# A minibinder for the strand edge of a Tsukamurella thioesterase

Let's begin with a tyrosine. It sits at the end of a β-strand in our target, an acyl-CoA thioester hydrolase from Tsukamurella, and offers a partner both an aromatic ring and backbone hydrogen bonds. Our binder has 90 residues.

Here is the target: MSTDFRYRFRPRYYEIDRQGVMFNMWYLGYVDTAIGEFYADRGTPYEAMLAAGYDSQVVHVELDYAAGLTDEGDTELVMRTGRIGTKSFTIEFVFVTDLDADEPTEAVAGRIVYAVIAADGSGAIPIPDALREALQA

And here is the starting design: NDYDPSKSKDDYMEVIVRVRDKKTGEVFEKEFAAPASAFPNPKSEVLSDAGRMEVYRRAALFINEVARKLGNKYGSKGLTLIIDIEFKRN

Here is the predicted structure of the unmutated complex.
């Protein structure tokens, strides 16, 4: 079973719309940044993936909005591995706010399905053993 | 490498972004033609780095448009959007 990976940040004021919540494009931007840190934390930094001849590509996203993110405090993006297939895998995530409260807020939750692809662009490939091990850590 | 941009004016891949409101089942769809630079191999759905940036940017803008149409601003709404990106060869 995969353990949680945590990426702490504070939303920037320009990432917030005039109703005081983050534009959708920045949620996916933060997830994309955090996934690179997730790979590195589990022993397969992105550069090593490319050197080994593979990459990953988003093929499906689900986002569940319960509350907005604001620049009034720190946010924690929590990630973990979900289902691991033959050529694809899922990363589940939650943006958590009100970190000092007794029950922090799960503001935006979601999941992203990645296909593993050959870096030369030839197509989808089975998940390499190194990545599979990292995903399961 | 079979792909040649100078020879493929009629060879492109349509990118279809589907956003579905999970609660109601309503579907919103936007389609755009991906340029040759988005696909280093036109016979696969693998995006180049530049193509990834462009497709994700267009998808994010469309997702935001749909969220605004559904009245989702945050906080008071149980909005769940399911987003799929499909590639259709022509």
């Amino acid at each position: 079973m995969s353990t949680d990976f945590r990426y702490r940040f504070r939303p920037r004021y320009y990432e917030i719309d005039r109703q005081g919540v983050m534009f959708n494009m920045w949620y996916l931007g933060y997830v994309d940044t955090a996934i690179g840190e997730f790979y590195a934390d589990r022993g397969t930094p992105y550069e090593a993936m490319l050197a080994a001849g593979y990459d990953s590509q988003v093929v499906h996203v689900e986002l569940d909005y319960a509350a907005g993110l604001t620049d009034e405090g720190d946010t924690e993006l929590v990630m973990r591995t979900g289902r691991i297939g033959t050529k694809s895998f899922t990363i589940e995530f939650v943006f958590v706010t009100d970190l000092d409260a007794d029950e922090p807020t799960e503001a935006v939750a979601g999941r992203i399905v990645y296909a593993v692809i050959a870096a030369d662009g030839s197509g989808a490939i089975p998940i390499p053993d190194a990545l599979r091990e990292a995903l399961q850590a | 490498n079979d792909y040649d941009p100078s020879k493929s004016k009629d060879d492109y891949m349509e990118v279809i972004v589907r956003v579905r409101d999970k609660k109601t089942g309503e579907v919103f769809e936007k389609e755009f033609a991906a340029p040759a630079s988005a696909f280093p191999n036109p016979k696969s759905e693998v995006l180049s780095d530049a193509g990834r940036m462009e497709v994700y940017r267009r998808a994010a803008l469309f997702i935001n448009e749909v969220a605004r149409k559904l009245g989702n601003k945050y906080g008071s709404k149980g909005l769940t959007l399911i987003i799929d990106i499909e590639f259709k060869r022509n």

That tyrosine is the target's Tyr65. The binder's third strand pairs with it and with target Leu63 and Val61, while the binder's first helix and the loop before it reach target Asn24, Met25, Asp55 and Gln57.

All the structures and outcomes here come from prediction rather than measurement, so real binding may differ. Every replacement is in the binder, and each mutant is built on and compared with the best design so far, the incumbent.

## The helix and its neighbors

We start with Y56A/G78Q. In the binder's helix, Tyr56 lies against target Val58 and hydrogen-bonds to its backbone, while Gly78, on the strand, grazes target Tyr65. The modelled interface deteriorates sharply, and no reliable pose emerges. Losing the ring may be the cause, but so may crowding at the glycine position.

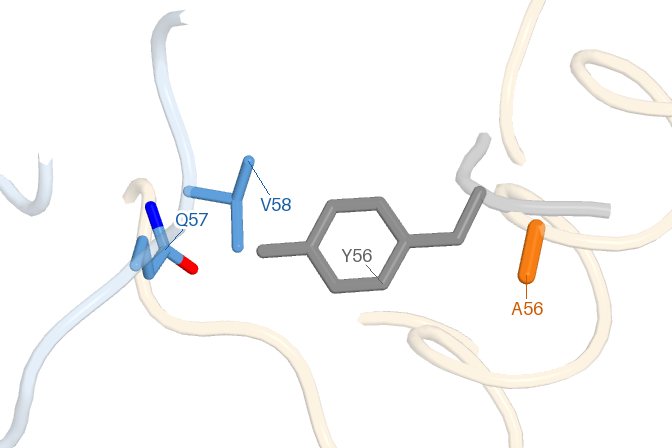
Y56A beside target Gln57 and Val58, with the old side chain gray, the new one orange and target residues blue. In every panel, a dashed line is a polar contact in that particular model; some don't hold up in repeat predictions, and the text doesn't count them.

Now take R52K/I63T, both in the helix. Arg52 forms a salt bridge with target Asp55, and Ile63 rests on target Asn24. This mutant outperforms in silico and becomes the incumbent. Lys52 keeps the bridge and adds a hydrogen bond to the backbone of target Ser56, while Thr63 only brushes Asn24. Lysine may fit this polar spot better, though we cannot separate the two replacements.

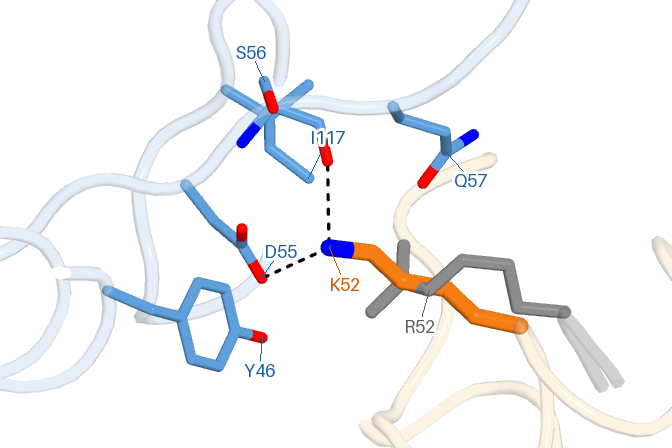
R52K with target Tyr46, Asp55, Ser56, Gln57 and Ile117.

In L47I/L61E, the binder's loop residue Leu47 starts with a backbone hydrogen bond to target Gln57 and leans against it, and its helical Leu61 skims target Met25. Predicted binding is weaker. Neither new residue holds a steady contact, and binder Asn41 stops packing on target Gly121. Perhaps isoleucine, branching close to the backbone, reshapes the loop.

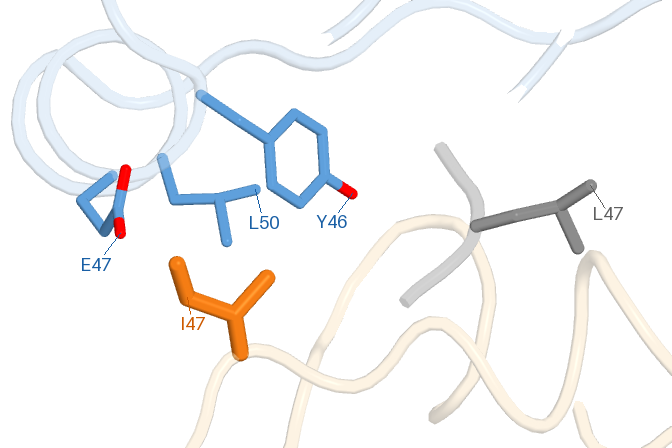
L47I near target Tyr46, Glu47 and Leu50, with the old binder laid onto the new pose.

With R68K/S76N, we replace a helix arginine that lies on target Phe23 and a loop serine that just reaches target Tyr65. The pair is predicted to be tolerated, with no real gain, so the incumbent stays. Lys68 lets go of Phe23, and Asn76 remains marginal. The arginine's contact seems dispensable.

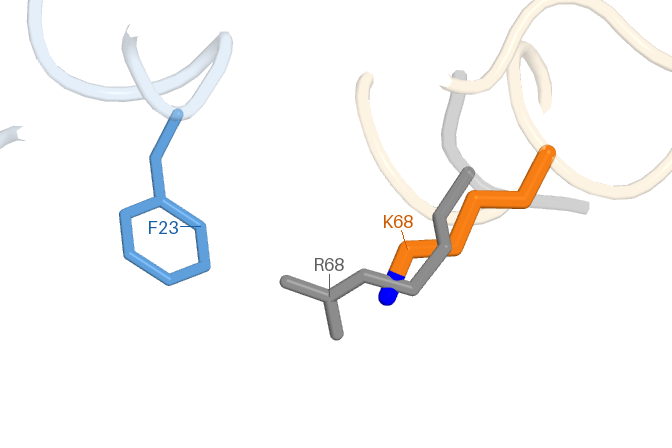
R68K beside target Phe23.

Y56S/I82N alters the tyrosine bonded to target Val58 and a strand isoleucine that packs against target Glu62. It is computed to be unfavorable. The pose shifts, Ser56 has no lasting contact, and binder Leu81 leaves target Tyr65. Asn82 does hydrogen-bond to Glu62 and touch target His60, but this apparently cannot offset the losses.

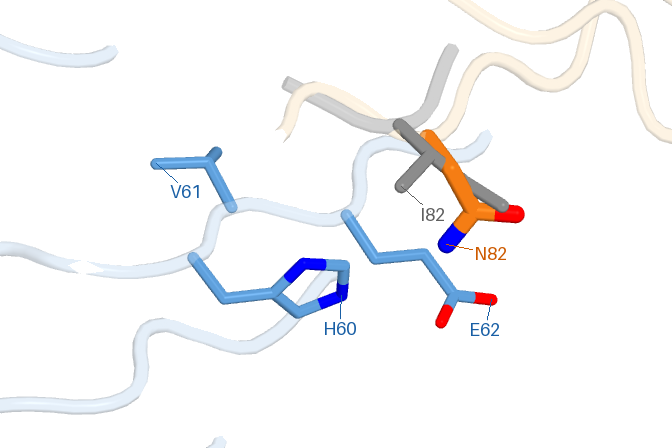
I82N against target His60, Val61 and Glu62.

## The strand pairing and its flanks

Consider L61K/L79G. Binder Leu61 hardly touches target Met25, whereas Leu79 pairs backbone to backbone with target Tyr65 and packs against it. The mutant is predicted to be severely damaging, and it yields no trustworthy pose. Glycine is a poor strand former and may loosen the pairing, although the new lysine could contribute.

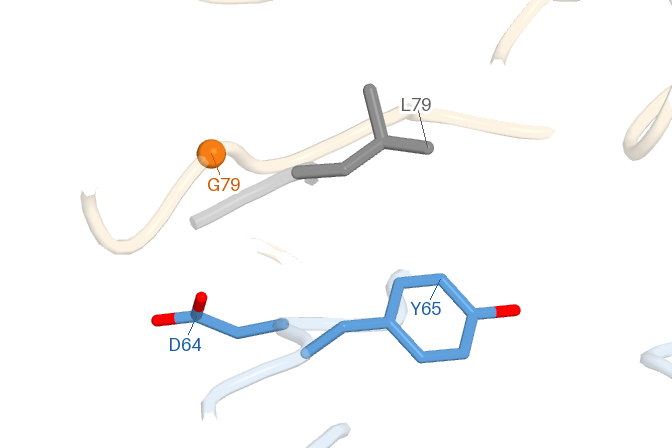
L79G next to target Asp64 and Tyr65.

Next comes K52N/G78M. Lys52 engages target Asp55 and Ser56, and in this incumbent Gly78 shares a backbone hydrogen bond with target Tyr65. Predicted binding is far weaker, and the binder cannot be placed with confidence. Asparagine cannot form the salt bridge, and methionine adds bulk right at the pairing. Either could be responsible.

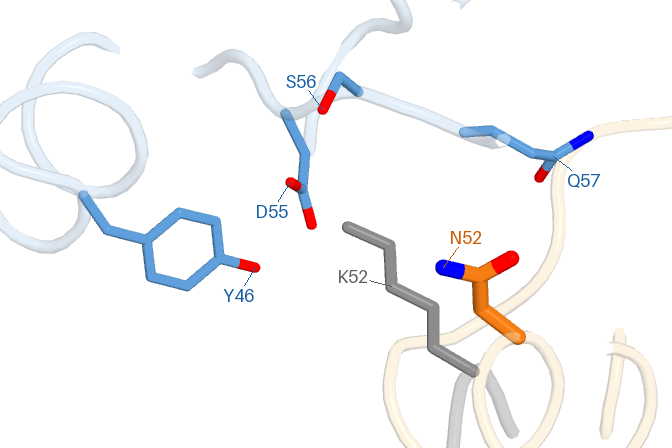
K52N with target Tyr46, Asp55, Ser56 and Gln57.

Y74S/K77P takes us to the loop leading into the binder's strand. Tyr74 has no steady partner, and Lys77 lightly touches target Tyr65 and Ala66. The modelled interface improves greatly, and this is our new incumbent. Ser74 also stays clear of the target, but Pro77 settles onto target Ala66 and Ala67. The pose shifts, and binder Lys22 trades its salt bridge with target Glu62 for a hydrogen bond to the Tyr65 backbone. Proline plausibly stiffens the loop while matching a small nonpolar surface, though the serine may also help.

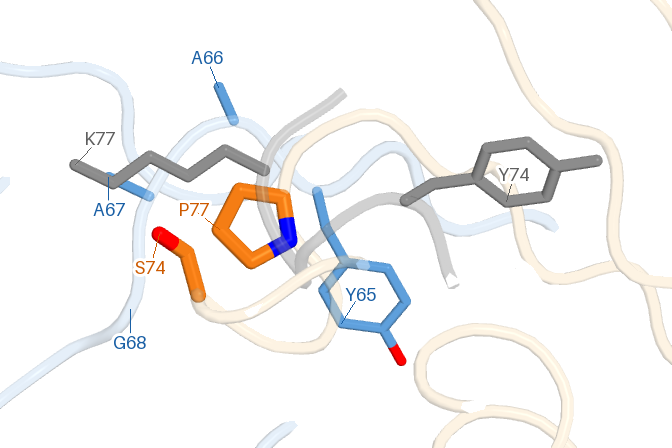
K77P and Y74S near target Tyr65, Ala66, Ala67 and Gly68.

What about V46F/A60G? The binder's loop residue Val46 packs on target Asp55 and Ile117, and its helical Ala60 on target Phe23, Asn24 and Met25. Predicted binding is essentially unchanged, and we keep the incumbent. Phe46 retains only Ile117, Gly60 makes a backbone hydrogen bond to Asn24, and binder Tyr56 and Thr63 pick up packing nearby. Gains and losses may simply cancel.

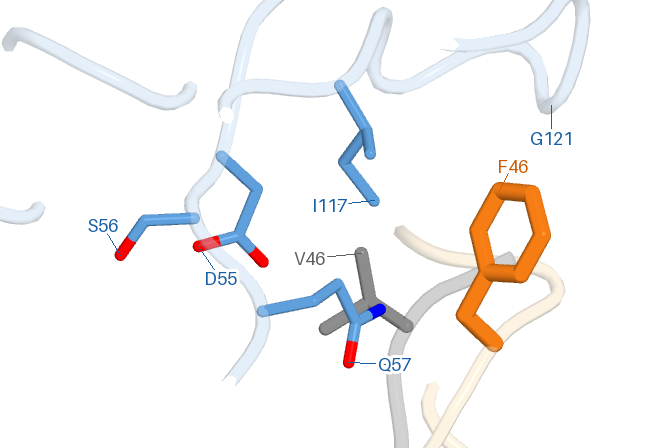
V46F among target Asp55, Ser56, Gln57, Ile117 and Gly121.

N64Y/L79K changes a helix asparagine at the fringe of target Phe23 and Asn24, along with the leucine paired to target Tyr65. It underperforms badly in silico. In a shifted pose, Lys79 loses the pairing and rests on target Ala66, Tyr64 finds no stable partner, and binder Ala60 leaves target Asn24 and Met25. Both strand and helix appear displaced, and either replacement could start that.

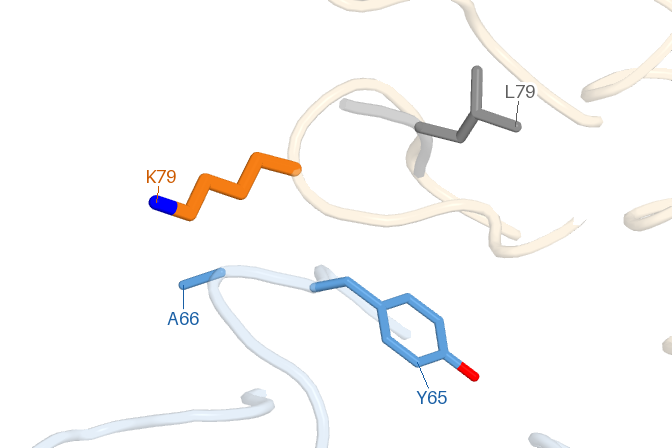
L79K near target Tyr65 and Ala66, with the old binder laid onto the new pose.

## Across the helix face, strand and loops

In P40R/R57L, the binder's loop residue Pro40 has no regular contact, and its helical Arg57 lies on target Met25. The combination is computed to be favorable and takes over as incumbent. Arg40 forms a salt bridge with target Asp55 and a hydrogen bond to target Tyr46, while Leu57 covers target Phe23 as well as Met25. Each suits its surroundings, a cation by an acid and a hydrocarbon on a greasy patch, so both may contribute.

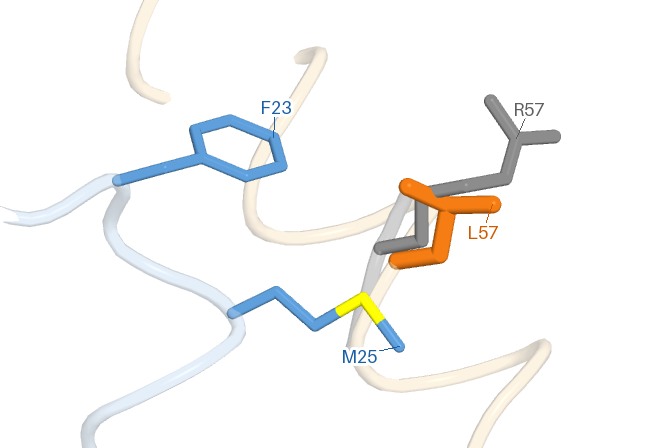
R57L against target Phe23 and Met25.

Now M13F/T80D. Met13, on the binder's first strand, touches target Gln57, and Thr80 packs on target Glu62 and hydrogen-bonds to target Asp64. This is computed to be highly unfavorable. Phe13 still meets Gln57, but the pose moves, Asp80 merely grazes target Tyr65, and binder Asn64 and Ser76 lose their hydrogen bonds to target Asn24. Repulsion is the likely reason, since the aspartate is introduced beside two acids.

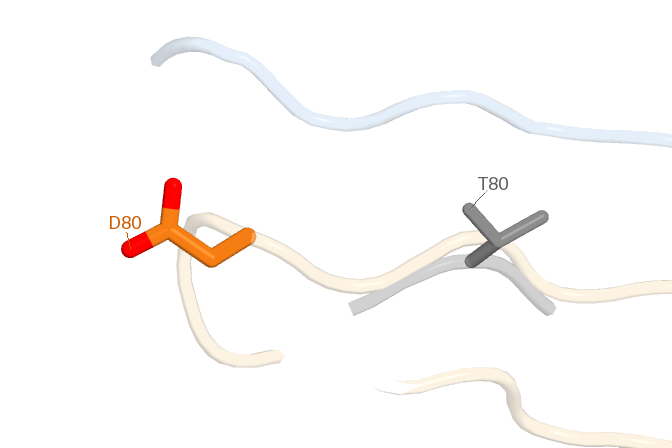
T80D, with the old binder laid onto the new pose and no target residue close enough to draw.

Y56F/I85V trims two binder side chains. Tyr56 now packs on target Leu28, and Ile85 packs on target Val58 while pairing with target Val59. The modelled interface deteriorates. Phe56 keeps Leu28 and adds target Gly29, whereas Val85 keeps the pairing but loses Val58. Binder Arg40 also gives up target Tyr46 and Asp55. The shorter valine may leave a gap, though the missing hydroxyl could matter too.

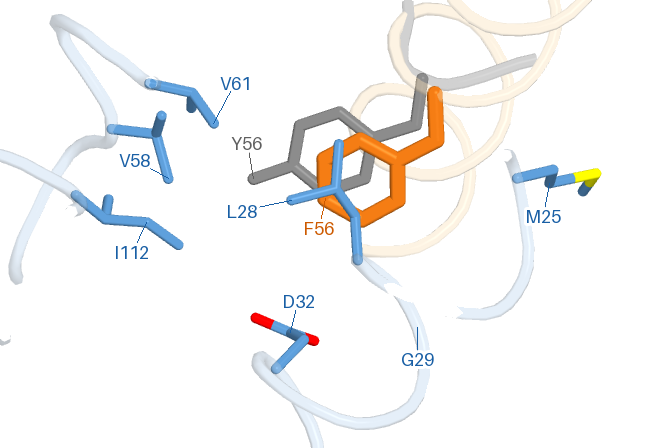
Y56F near target Met25, Leu28, Gly29, Asp32 and Val58.

In E45M/L79M, the binder's loop residue Glu45 starts in glancing contact with target Gln57, Ile117, Gly121 and Gly123, and Leu79 is paired with target Tyr65. The mutant underperforms in silico. Met45 packs on Ile117 and Met79 preserves the pairing, yet binder Met53 leaves target Asp32 and binder Asn64 loses its bond to target Asn24. The contacts at the replaced positions do not explain the decline.

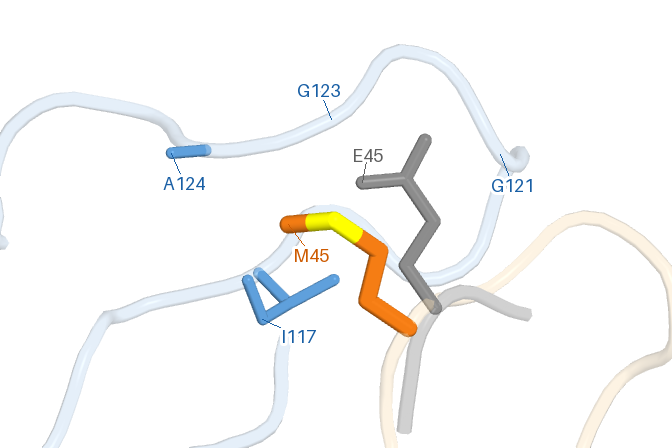
E45M beside target Ile117, Gly121, Gly123 and Ala124.

K43R/L47R changes a loop lysine that skims target Gly121 and the leucine whose backbone binds target Gln57. The pair is predicted to be damaging. Arg43 has no consistent contact, and Arg47 lies on target Tyr46 without the backbone bond. Binder Arg40 loses its bond to that tyrosine, and binder Val46 leaves target Asp55 and Ile117. As with isoleucine at position 47, the loop seems to slip.

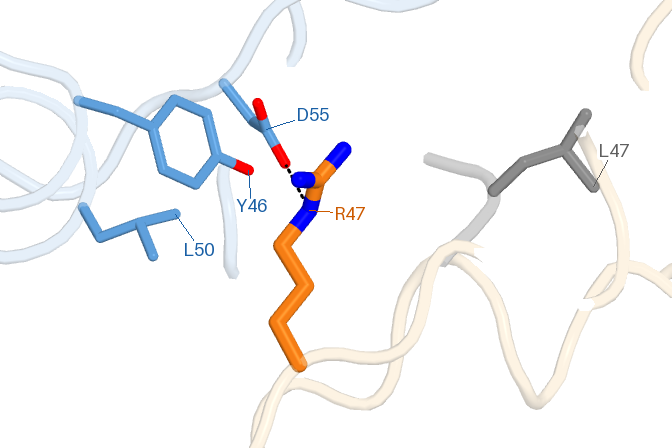
L47R near target Tyr46, Leu50 and Asp55, with the old binder laid onto the new pose.

G75L/P77E returns to the loop before the strand, where Gly75 has no steady contact and Pro77 rests on target Ala66 and Ala67. Predicted binding is much weaker. Leu75 reaches target Gln19, Glu77 keeps only Ala66, and binder Arg40 again loses target Tyr46 and Asp55. Giving up both glycine and proline probably disturbs the loop's shape.

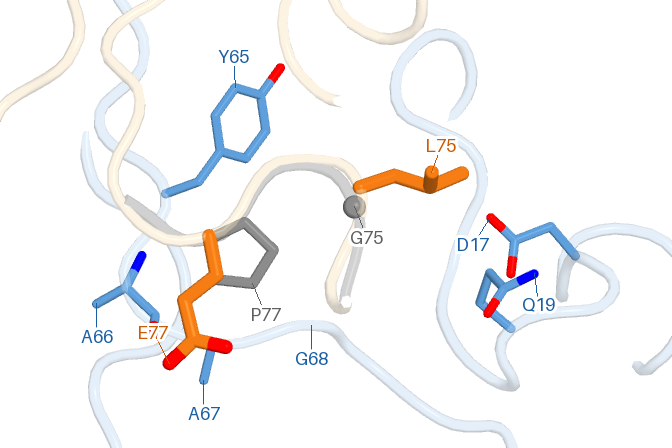
P77E and G75L near target Gln19, Tyr65, Ala66 and Ala67.

## The interface as a whole

The best design carries P40R/R52K/R57L/I63T/Y74S/K77P. It far outperforms the start in silico, and its interface is predicted with confidence.

Its sequence is: NDYDPSKSKDDYMEVIVRVRDKKTGEVFEKEFAAPASAFRNPKSEVLSDAGKMEVYLRAALFTNEVARKLGNKSGSPGLTLIIDIEFKRN

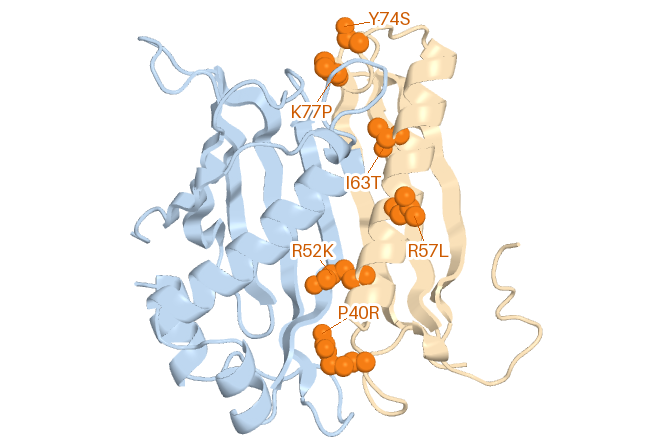
The final complex, with the target pale blue, the binder pale orange and side chains that differ from the start as orange spheres.

So what does this target want? Replacements came in pairs, so single positions remain inferences. The predictions favor a binder strand paired along target Val59 to Tyr65, with glycine at binder position 78, leucine at 79, a neutral hydrogen-bonding threonine at 80 and isoleucine at 85. Just before it, they favor proline at 77 against target Ala66 and Ala67.

On the binder's helix, they favor tyrosine at 56 over target Leu28, leucine at 57 on target Phe23 and Met25, a small residue at 60, and asparagine at 64 for target Asn24. Positive charges suit the nearby acids: binder Arg40 meets target Asp55, and binder Lys52, in the final pose, meets target Asp32. Binder Leu47 keeps the loop's backbone bond to target Gln57.

The predictions argue against an acid facing target Glu62 and Asp64, bulk at binder position 78, a small residue at 56, and loop replacements that sacrifice backbone hydrogen bonds.